Student: What surface of the target does this binder cover?

Tutor: It covers a stretch of largely hydrophobic strands, with neighboring helices and a polar loop, on isopentenyldiphosphate isomerase from Gallaecimonas. All the structures and binding changes here are computed predictions, not measurements.

Student: The target sequence is: MHEEWMVEVDDRDQPLGRVLRSTFPFGEKIHRTTFIFVLSDDNQLCVQTRATSKGYCPGLRDLAAGGVVDWQESYLSCAQRELAEELGLEGKLTLLGKFLHKSQGNYSFGVAYGCRHNGPVNPQDDEVTSFEWLALDELLQSPGPAFTPDSLDAFHRFKGFLPYL

The starting minibinder, 78 residues long, is: MIIEEIRKEYNKIAEVAYKILDENSDNFEAIKVLAMALAGLNKLHRDVDKGKYSDEEAKKILKKILDDPDVKKVMKKY

This is the structural model for those sequences.
Amino acid sequence: MHEEWMVEVDDRDQPLGRVLRSTFPFGEKIHRTTFIFVLSDDNQLCVQTRATSKGYCPGLRDLAAGGVVDWQESYLSCAQRELAEELGLEGKLTLLGKFLHKSQGNYSFGVAYGCRHNGPVNPQDDEVTSFEWLALDELLQSPGPAFTPDSLDAFHRFKGFLPYL
Amino acid sequence: MIIEEIRKEYNKIAEVAYKILDENSDNFEAIKVLAMALAGLNKLHRDVDKGKYSDEEAKKILKKILDDPDVKKVMKKY
Repeated sequence: MHEEWMVEVDDRDQPLGRVLRSTFPFGEKIHRTTFIFVLSDDNQLCVQTRATSKGYCPGLRDLAAGGVVDWQESYLSCAQRELAEELGLEGKLTLLGKFLHKSQGNYSFGVAYGCRHNGPVNPQDDEVTSFEWLALDELLQSPGPAFTPDSLDAFHRFKGFLPYL
Repeated sequence: MIIEEIRKEYNKIAEVAYKILDENSDNFEAIKVLAMALAGLNKLHRDVDKGKYSDEEAKKILKKILDDPDVKKVMKKY
């Protein structure tokens, strides 16, 4: 479920106002995002493949669930909503950290969380076309190709925390 | 019980971290300090659940995490 309205922020993460998503100049102005790394007890990371219909990085893989923070939404409530929408999960979210990301078409503050989960996931919308569980040990050595720049950025920043979830 | 003490301390730190995030300020270092403490508490909780530590050993590890000067500084400020 993609929200009609977003929050634009300045370079100190202070809100500047609400902006309609369809008009937001991604990569030029700063928005807010969340990332939820979902890890099984045997240290398999849930990796999702983006729908080819997505505007940002269609068909690429995300190392974390997540998305754009809506206007009047906190980082935490966004992370909980995105976890439920993308993977059909409710769970304890552990804060990993905050960072500023900039890449082609993406300029955003990100807040990263971790979540332990065993068993299947149940996507509740069509934004994720597939998912797979990949060994964290292998990803720590090399994630491989076709990951979104922002989820990869988050992964490299917070990968040291993931075994301790 | 030590498990409940670990949970209580985790919740105190998490509450402060969420408050810092809501302040909408440049707070990267404070968040980093608290996230490391929360990770340590999660690991301790899991290790105690697995029977790795006696209650006294777990209390010593808990105290070391809470007595970190950077953690104390952030918790006092916020």

How do they meet?

Tutor: On binder helix 1, Tyr18 rests on target Leu76, and Leu21 on target Leu95 and Val111. In the following loop, Asn24 hydrogen-bonds to target Arg32. Helix 2 lays Phe28, Ile31 and Ala35 across the strands. Each design makes substitutions in the reference, the best binder so far.

Student: What do Ser25Gln, Lys43Met and Arg46Met do?

Tutor: Predicted binding is weaker. Both helix 2 methionines lie against target Tyr164, but position 46 loses its hydrogen bond to the target's Leu165 backbone, and binder Tyr10 leaves target Lys92. Gln25, like serine, only grazes the target.

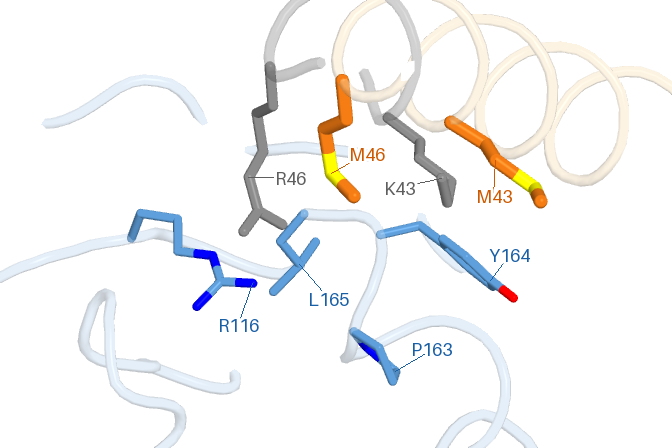
Arg46Met and Lys43Met near target Arg116, Tyr164 and Leu165, with old side chains gray, new ones orange and target residues blue. Only one of the repeated predictions is pictured each time, with dashes for its possible hydrogen bonds; some don't hold up in repeat predictions, and the text doesn't count them.

Student: And Ala17Arg, Asn24Pro, Asp26Lys and Lys43Arg?

Tutor: That design scores far below the reference, with no reliable placement on the target. Binder Asp26 sits near target Arg12, so lysine there may be repelled, though any of the four could contribute.

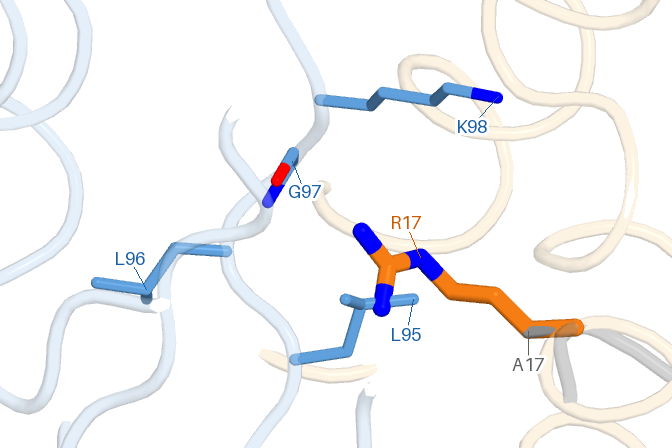
Ala17Arg, overlaid on the reference pose, near target Leu95 and Lys98.

Student: What about Asn24Ser with Ile31Asn?

Tutor: The modelled interaction gets much weaker, and the pose becomes uncertain. Binder Ile31 normally covers target Leu95 and Gly97, a nonpolar patch that probably suits an amide poorly.

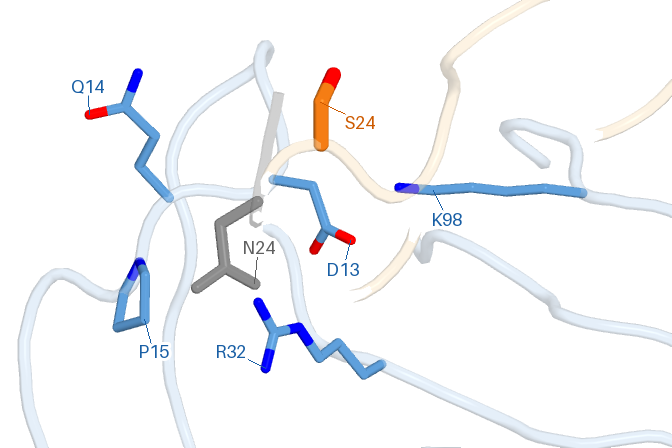
Asn24Ser, overlaid on the reference pose, near target Pro15 and Arg32.

Student: How do Tyr18Met, Phe28Trp and Arg46Phe fare?

Tutor: They are computed to be very unfavorable, leaving no dependable structure of the complex. Tryptophan may be too large for the site binder Phe28 occupies against target Lys98, Phe99, Leu100 and Phe109.

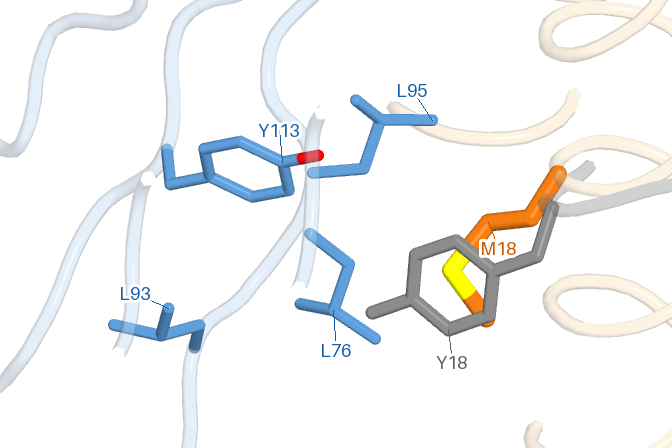
Tyr18Met, overlaid on the reference pose, near target Leu76 and Leu93.

Student: What happens with Asn27Arg and Asn42Phe?

Tutor: Predicted binding is far weaker, with no clear docking position. Binder Asn27 brushes target Lys98, and Asn42 brushes target Thr94, Tyr164 and Leu165. Charge repulsion at the former and crowding at the latter are plausible.

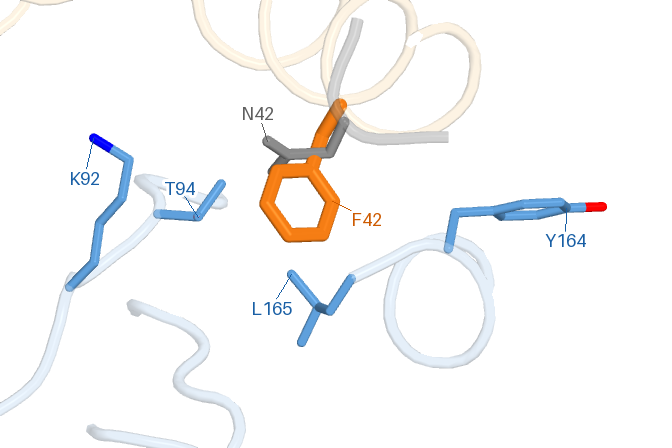
Asn42Phe near target Thr94, Tyr164 and Leu165.

Student: And Ile13Val, Asn24Asp and Ser25Gly?

Tutor: This scores far below the reference and cannot be placed reliably. Of the original residues, only Asn24 has firm contacts, with target Pro15 and Arg32, but that doesn't establish the cause.

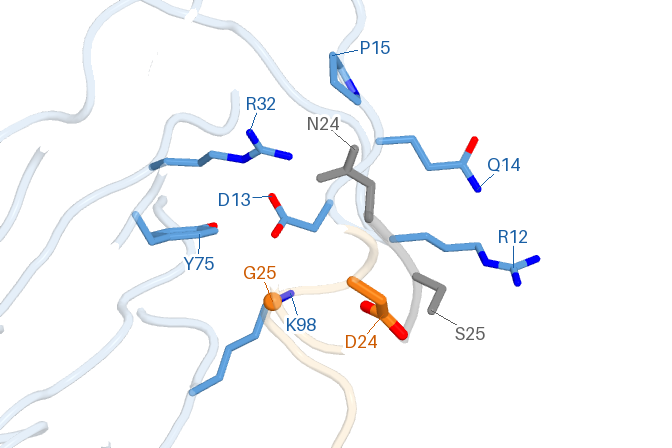
Asn24Asp and Ser25Gly, overlaid on the reference pose, near target Asp13, Pro15 and Arg32.

Student: What about Tyr18Gln, Ser25Ala and Arg46Leu?

Tutor: The modelled interaction gets far weaker, and no trustworthy pose emerges. Glutamine removes the ring lying on target Leu76, as methionine does, which may matter.

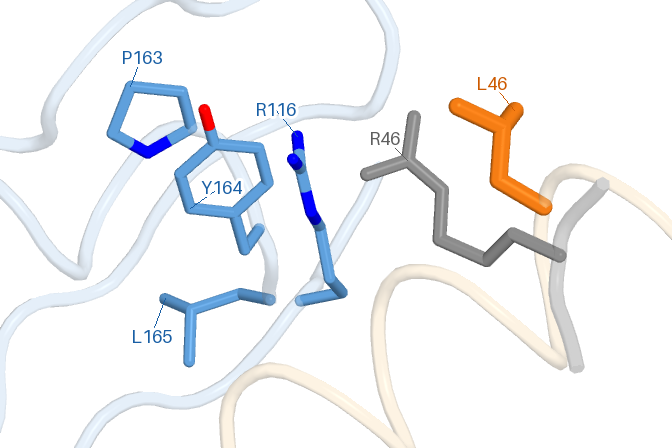
Arg46Leu, overlaid on the reference pose, near target Arg116 and Tyr164.

Student: How does Tyr18His with Ser25Gly do?

Tutor: Predicted binding is much stronger, and this becomes the reference. His18 keeps a ring on target Leu76, though tyrosine's hydrogen bond to the target's Leu93 backbone goes. Gly25 gains a backbone-to-backbone hydrogen bond with target Asp13, perhaps because glycine allows turns that serine resists. Binder Tyr10 also bonds to target Thr94. Neither substitution can take sole credit.

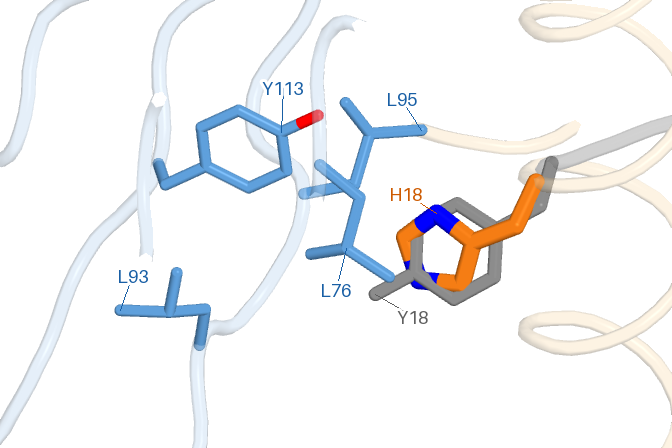
Tyr18His near target Leu76 and Leu93.

Student: What do Leu21Met, Asn24Ile, Asp26Asn and Asn27Leu do?

Tutor: Together they are computed to be highly unfavorable. Met21 loses leucine's contact with target Leu95, and the binder loop gives up hydrogen bonds to target Arg12, Asp13, Arg32 and Lys98. Hydrocarbon side chains at 24 and 27 cannot replace asparagine's bonds.

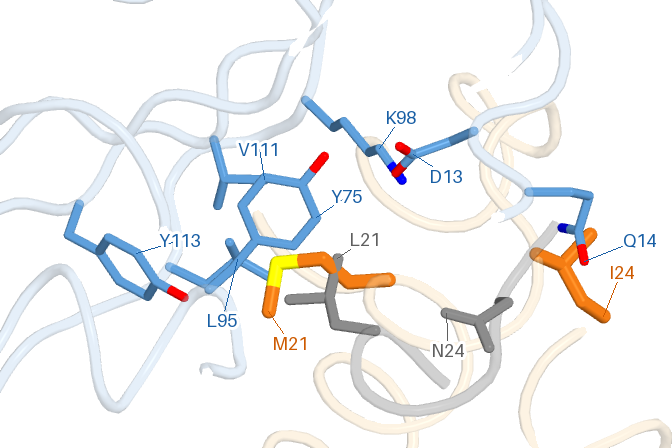
Leu21Met and Asn24Ile near target Gln14, Tyr75, Leu95 and Val111.

Student: And Asn11Asp, Ala17Gly and Phe28Leu?

Tutor: The design scores above the reference and replaces it. Leu28 keeps phenylalanine's contacts with target Lys98, Phe99 and Phe109, while binder Ile31 gains target Lys98 and Asn42 gains target Tyr164. Smaller side chains may let the helices settle closer. Gly17 still skims target Leu95, and Asp11 brings a complementary charge near target Lys92.

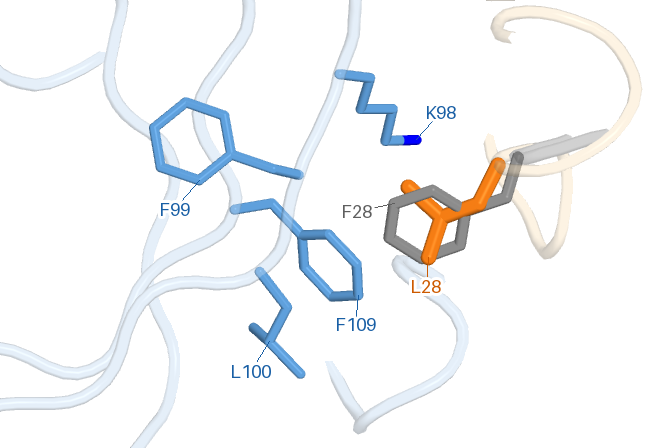
Phe28Leu near target Lys98, Phe99 and Phe109.

Student: What about His18Tyr, Gly25Ser, Leu28Phe and Ala30Gln?

Tutor: Predicted binding is much weaker. Tyr18 regains its bond to target Leu93, but the binder loop loses its backbone bonds to target Arg12 and Asp13, which may matter more. Phe28 meets the same partners as leucine, and Gln30 has no lasting contact.

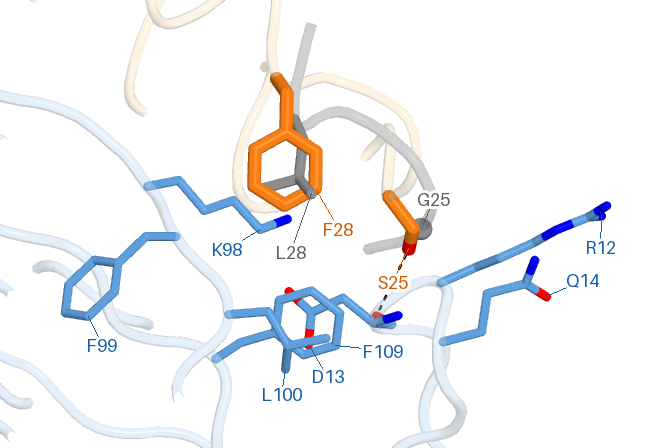
Leu28Phe and Gly25Ser near target Arg12, Asp13, Phe99 and Phe109.

Student: How do Ala14Ser, Asn24Asp and Lys59Glu fare?

Tutor: They score about level with the reference, which stays. Positions 14 and 59 remain off the interface. Asp24 leaves target Pro15 and Arg32, and neighboring loop bonds break. New contacts may compensate, including binder His18 with target Tyr113 and the Gly25 backbone with target Lys98.

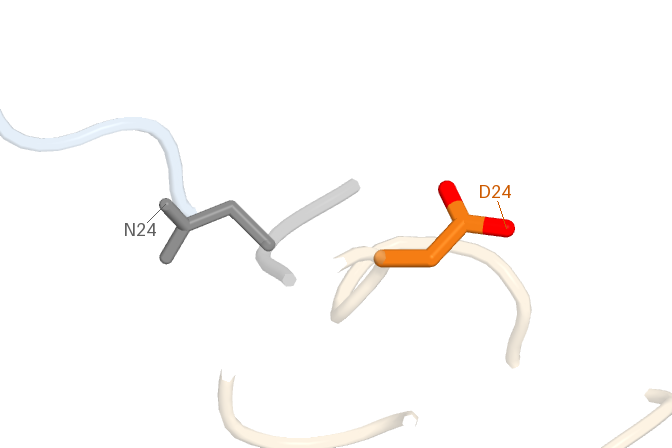
Asn24Asp, with the reference binder overlaid on the new pose and no target residue close enough to draw.

Student: What happens with Asp11Glu, Leu21Arg and Arg46Lys?

Tutor: The modelled interaction gets much weaker, with no credible pose. Two substitutions conserve charge, so suspicion falls on Arg21, which puts a charge where leucine nestles among target Tyr75, Leu95 and Val111.

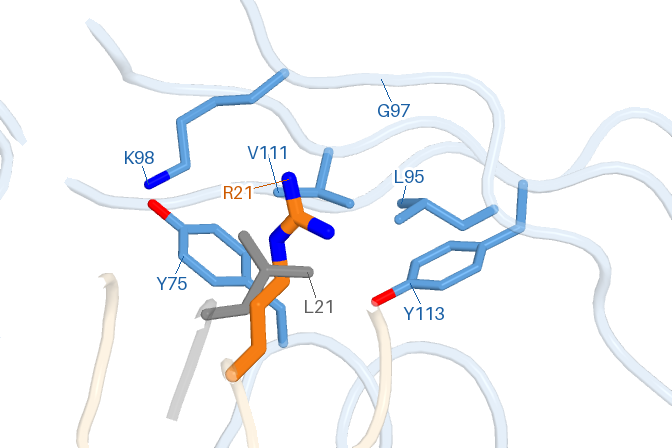
Leu21Arg near target Tyr75, Leu95 and Val111.

Student: And Gly17Tyr, Leu28Ile, Ala39Met and Asn42Ile?

Tutor: That scores far below the reference. Tyr17 reaches target Leu95 and the Lys98 backbone, but binder Leu21 loses Leu95, Ile28 loses leucine's contacts, and loop bonds to target Asp13 and Lys98 disappear. Met39 and Ile42 retain their partners. Added bulk, or isoleucine's branching near the backbone, may shift the helices.

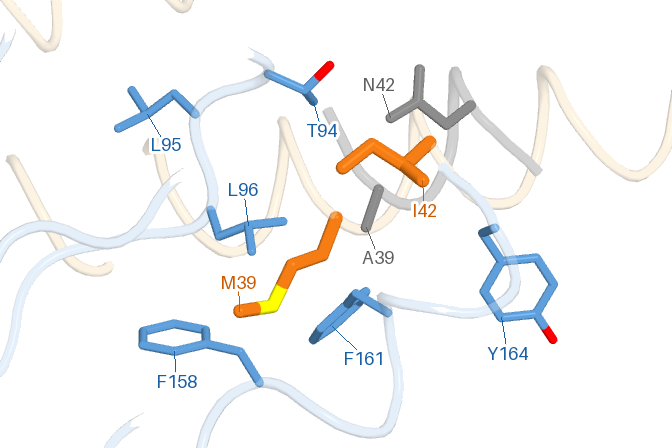
Asn42Ile and Ala39Met near target Phe161 and Tyr164.

Student: What do Ala14Ser, Arg46Leu, Asp49Glu and Val74Ile do?

Tutor: The modelled interaction gets stronger, and all four carry forward. Only position 46 touches the target steadily. Leucine stays on target Tyr164 and gives up the bond to Leu165, but removes a positive charge beside target Arg116. That relief may help, although other designs replacing Arg46 score lower, so the accompanying substitutions may matter too.

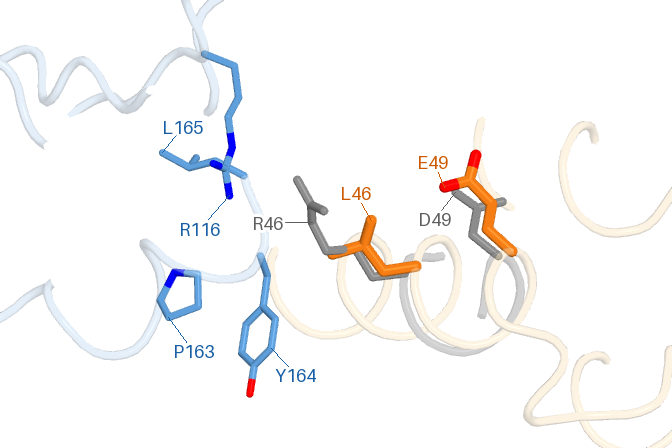
Arg46Leu and Asp49Glu near target Arg116, Tyr164 and Leu165.

Student: What about Gly17Ala, Gly25Ser and Asp26Asn?

Tutor: They are computed to be unfavorable. Ser25 loses the backbone bond to target Asp13, and neutral Asn26 keeps its backbone bond to target Arg12 but loses the salt bridge. Ala17 still skims target Leu95, while binder Tyr10 and Ala35 lose target Thr94 and Leu96, respectively.

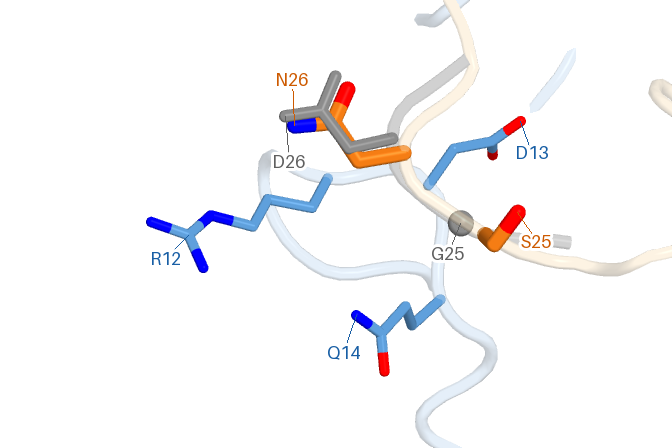
Gly25Ser and Asp26Asn near target Arg12, Asp13 and Gln14.

Student: And Gly17Met, Leu21Phe, Asn24Ile and Ala35Phe?

Tutor: Predicted binding is far weaker, and the binder's placement is unresolved. Positions 17, 21 and 35 face the target strand carrying Leu95 and Leu96, so enlarging all three probably overfills the interface.

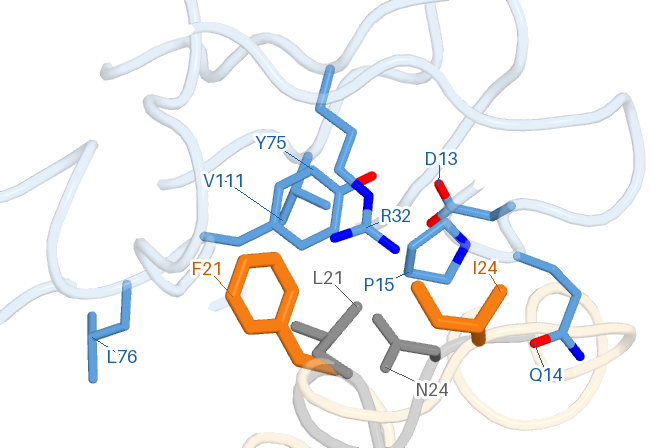
Leu21Phe and Asn24Ile, overlaid on the reference pose, near target Arg32, Tyr75 and Val111.

Student: Which design is best overall?

Tutor: The one combining Asn11Asp, Ala14Ser, Ala17Gly, Tyr18His, Ser25Gly, Phe28Leu, Arg46Leu, Asp49Glu and Val74Ile. It scores far above the start, with a confidently predicted interface.

Its sequence is: MIIEEIRKEYDKISEVGHKILDENGDNLEAIKVLAMALAGLNKLHLDVEKGKYSDEEAKKILKKILDDPDVKKIMKKY

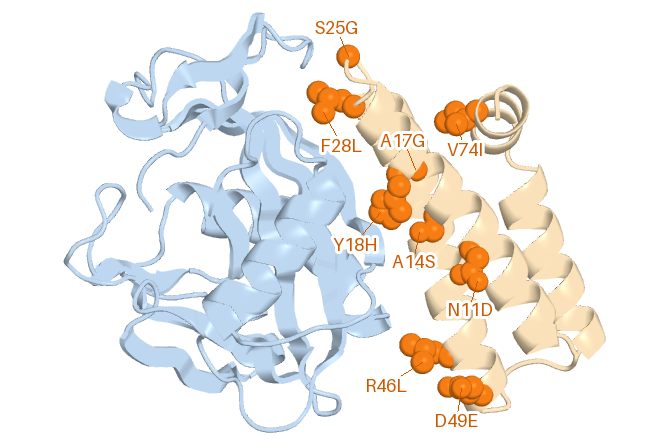
The final complex, with the target pale blue, the binder pale orange and side chains that differ from the start as orange spheres.

Student: So what does this target want from a binder?

Tutor: The substitutions come in groups, so individual preferences are inferences. At the center, the predictions favor medium aliphatic side chains: Leu21 on target Tyr75, Leu95 and Val111, Leu28 on target Lys98, Phe99 and Phe109, and Ile31 over target Leu95 and Gly97. Around them go small residues at 17, 35 and 39, His18 against target Leu76, and Asn42, Lys43 and Leu46 around target Tyr164.

At the rim they favor polar partners. Gly25 pairs its backbone with target Asp13, while Asp26 and Asp11 form salt bridges with target Arg12 and Lys92, respectively. Asn27 hydrogen-bonds to target Lys98, Tyr10 to target Thr94, and Asn24 to target Arg32, though that last bond appears dispensable in one design. The predictions argue against charged or polar side chains at 21 and 31, extra bulk facing the strands, and loop substitutions that break hydrogen bonds without gaining enough in return.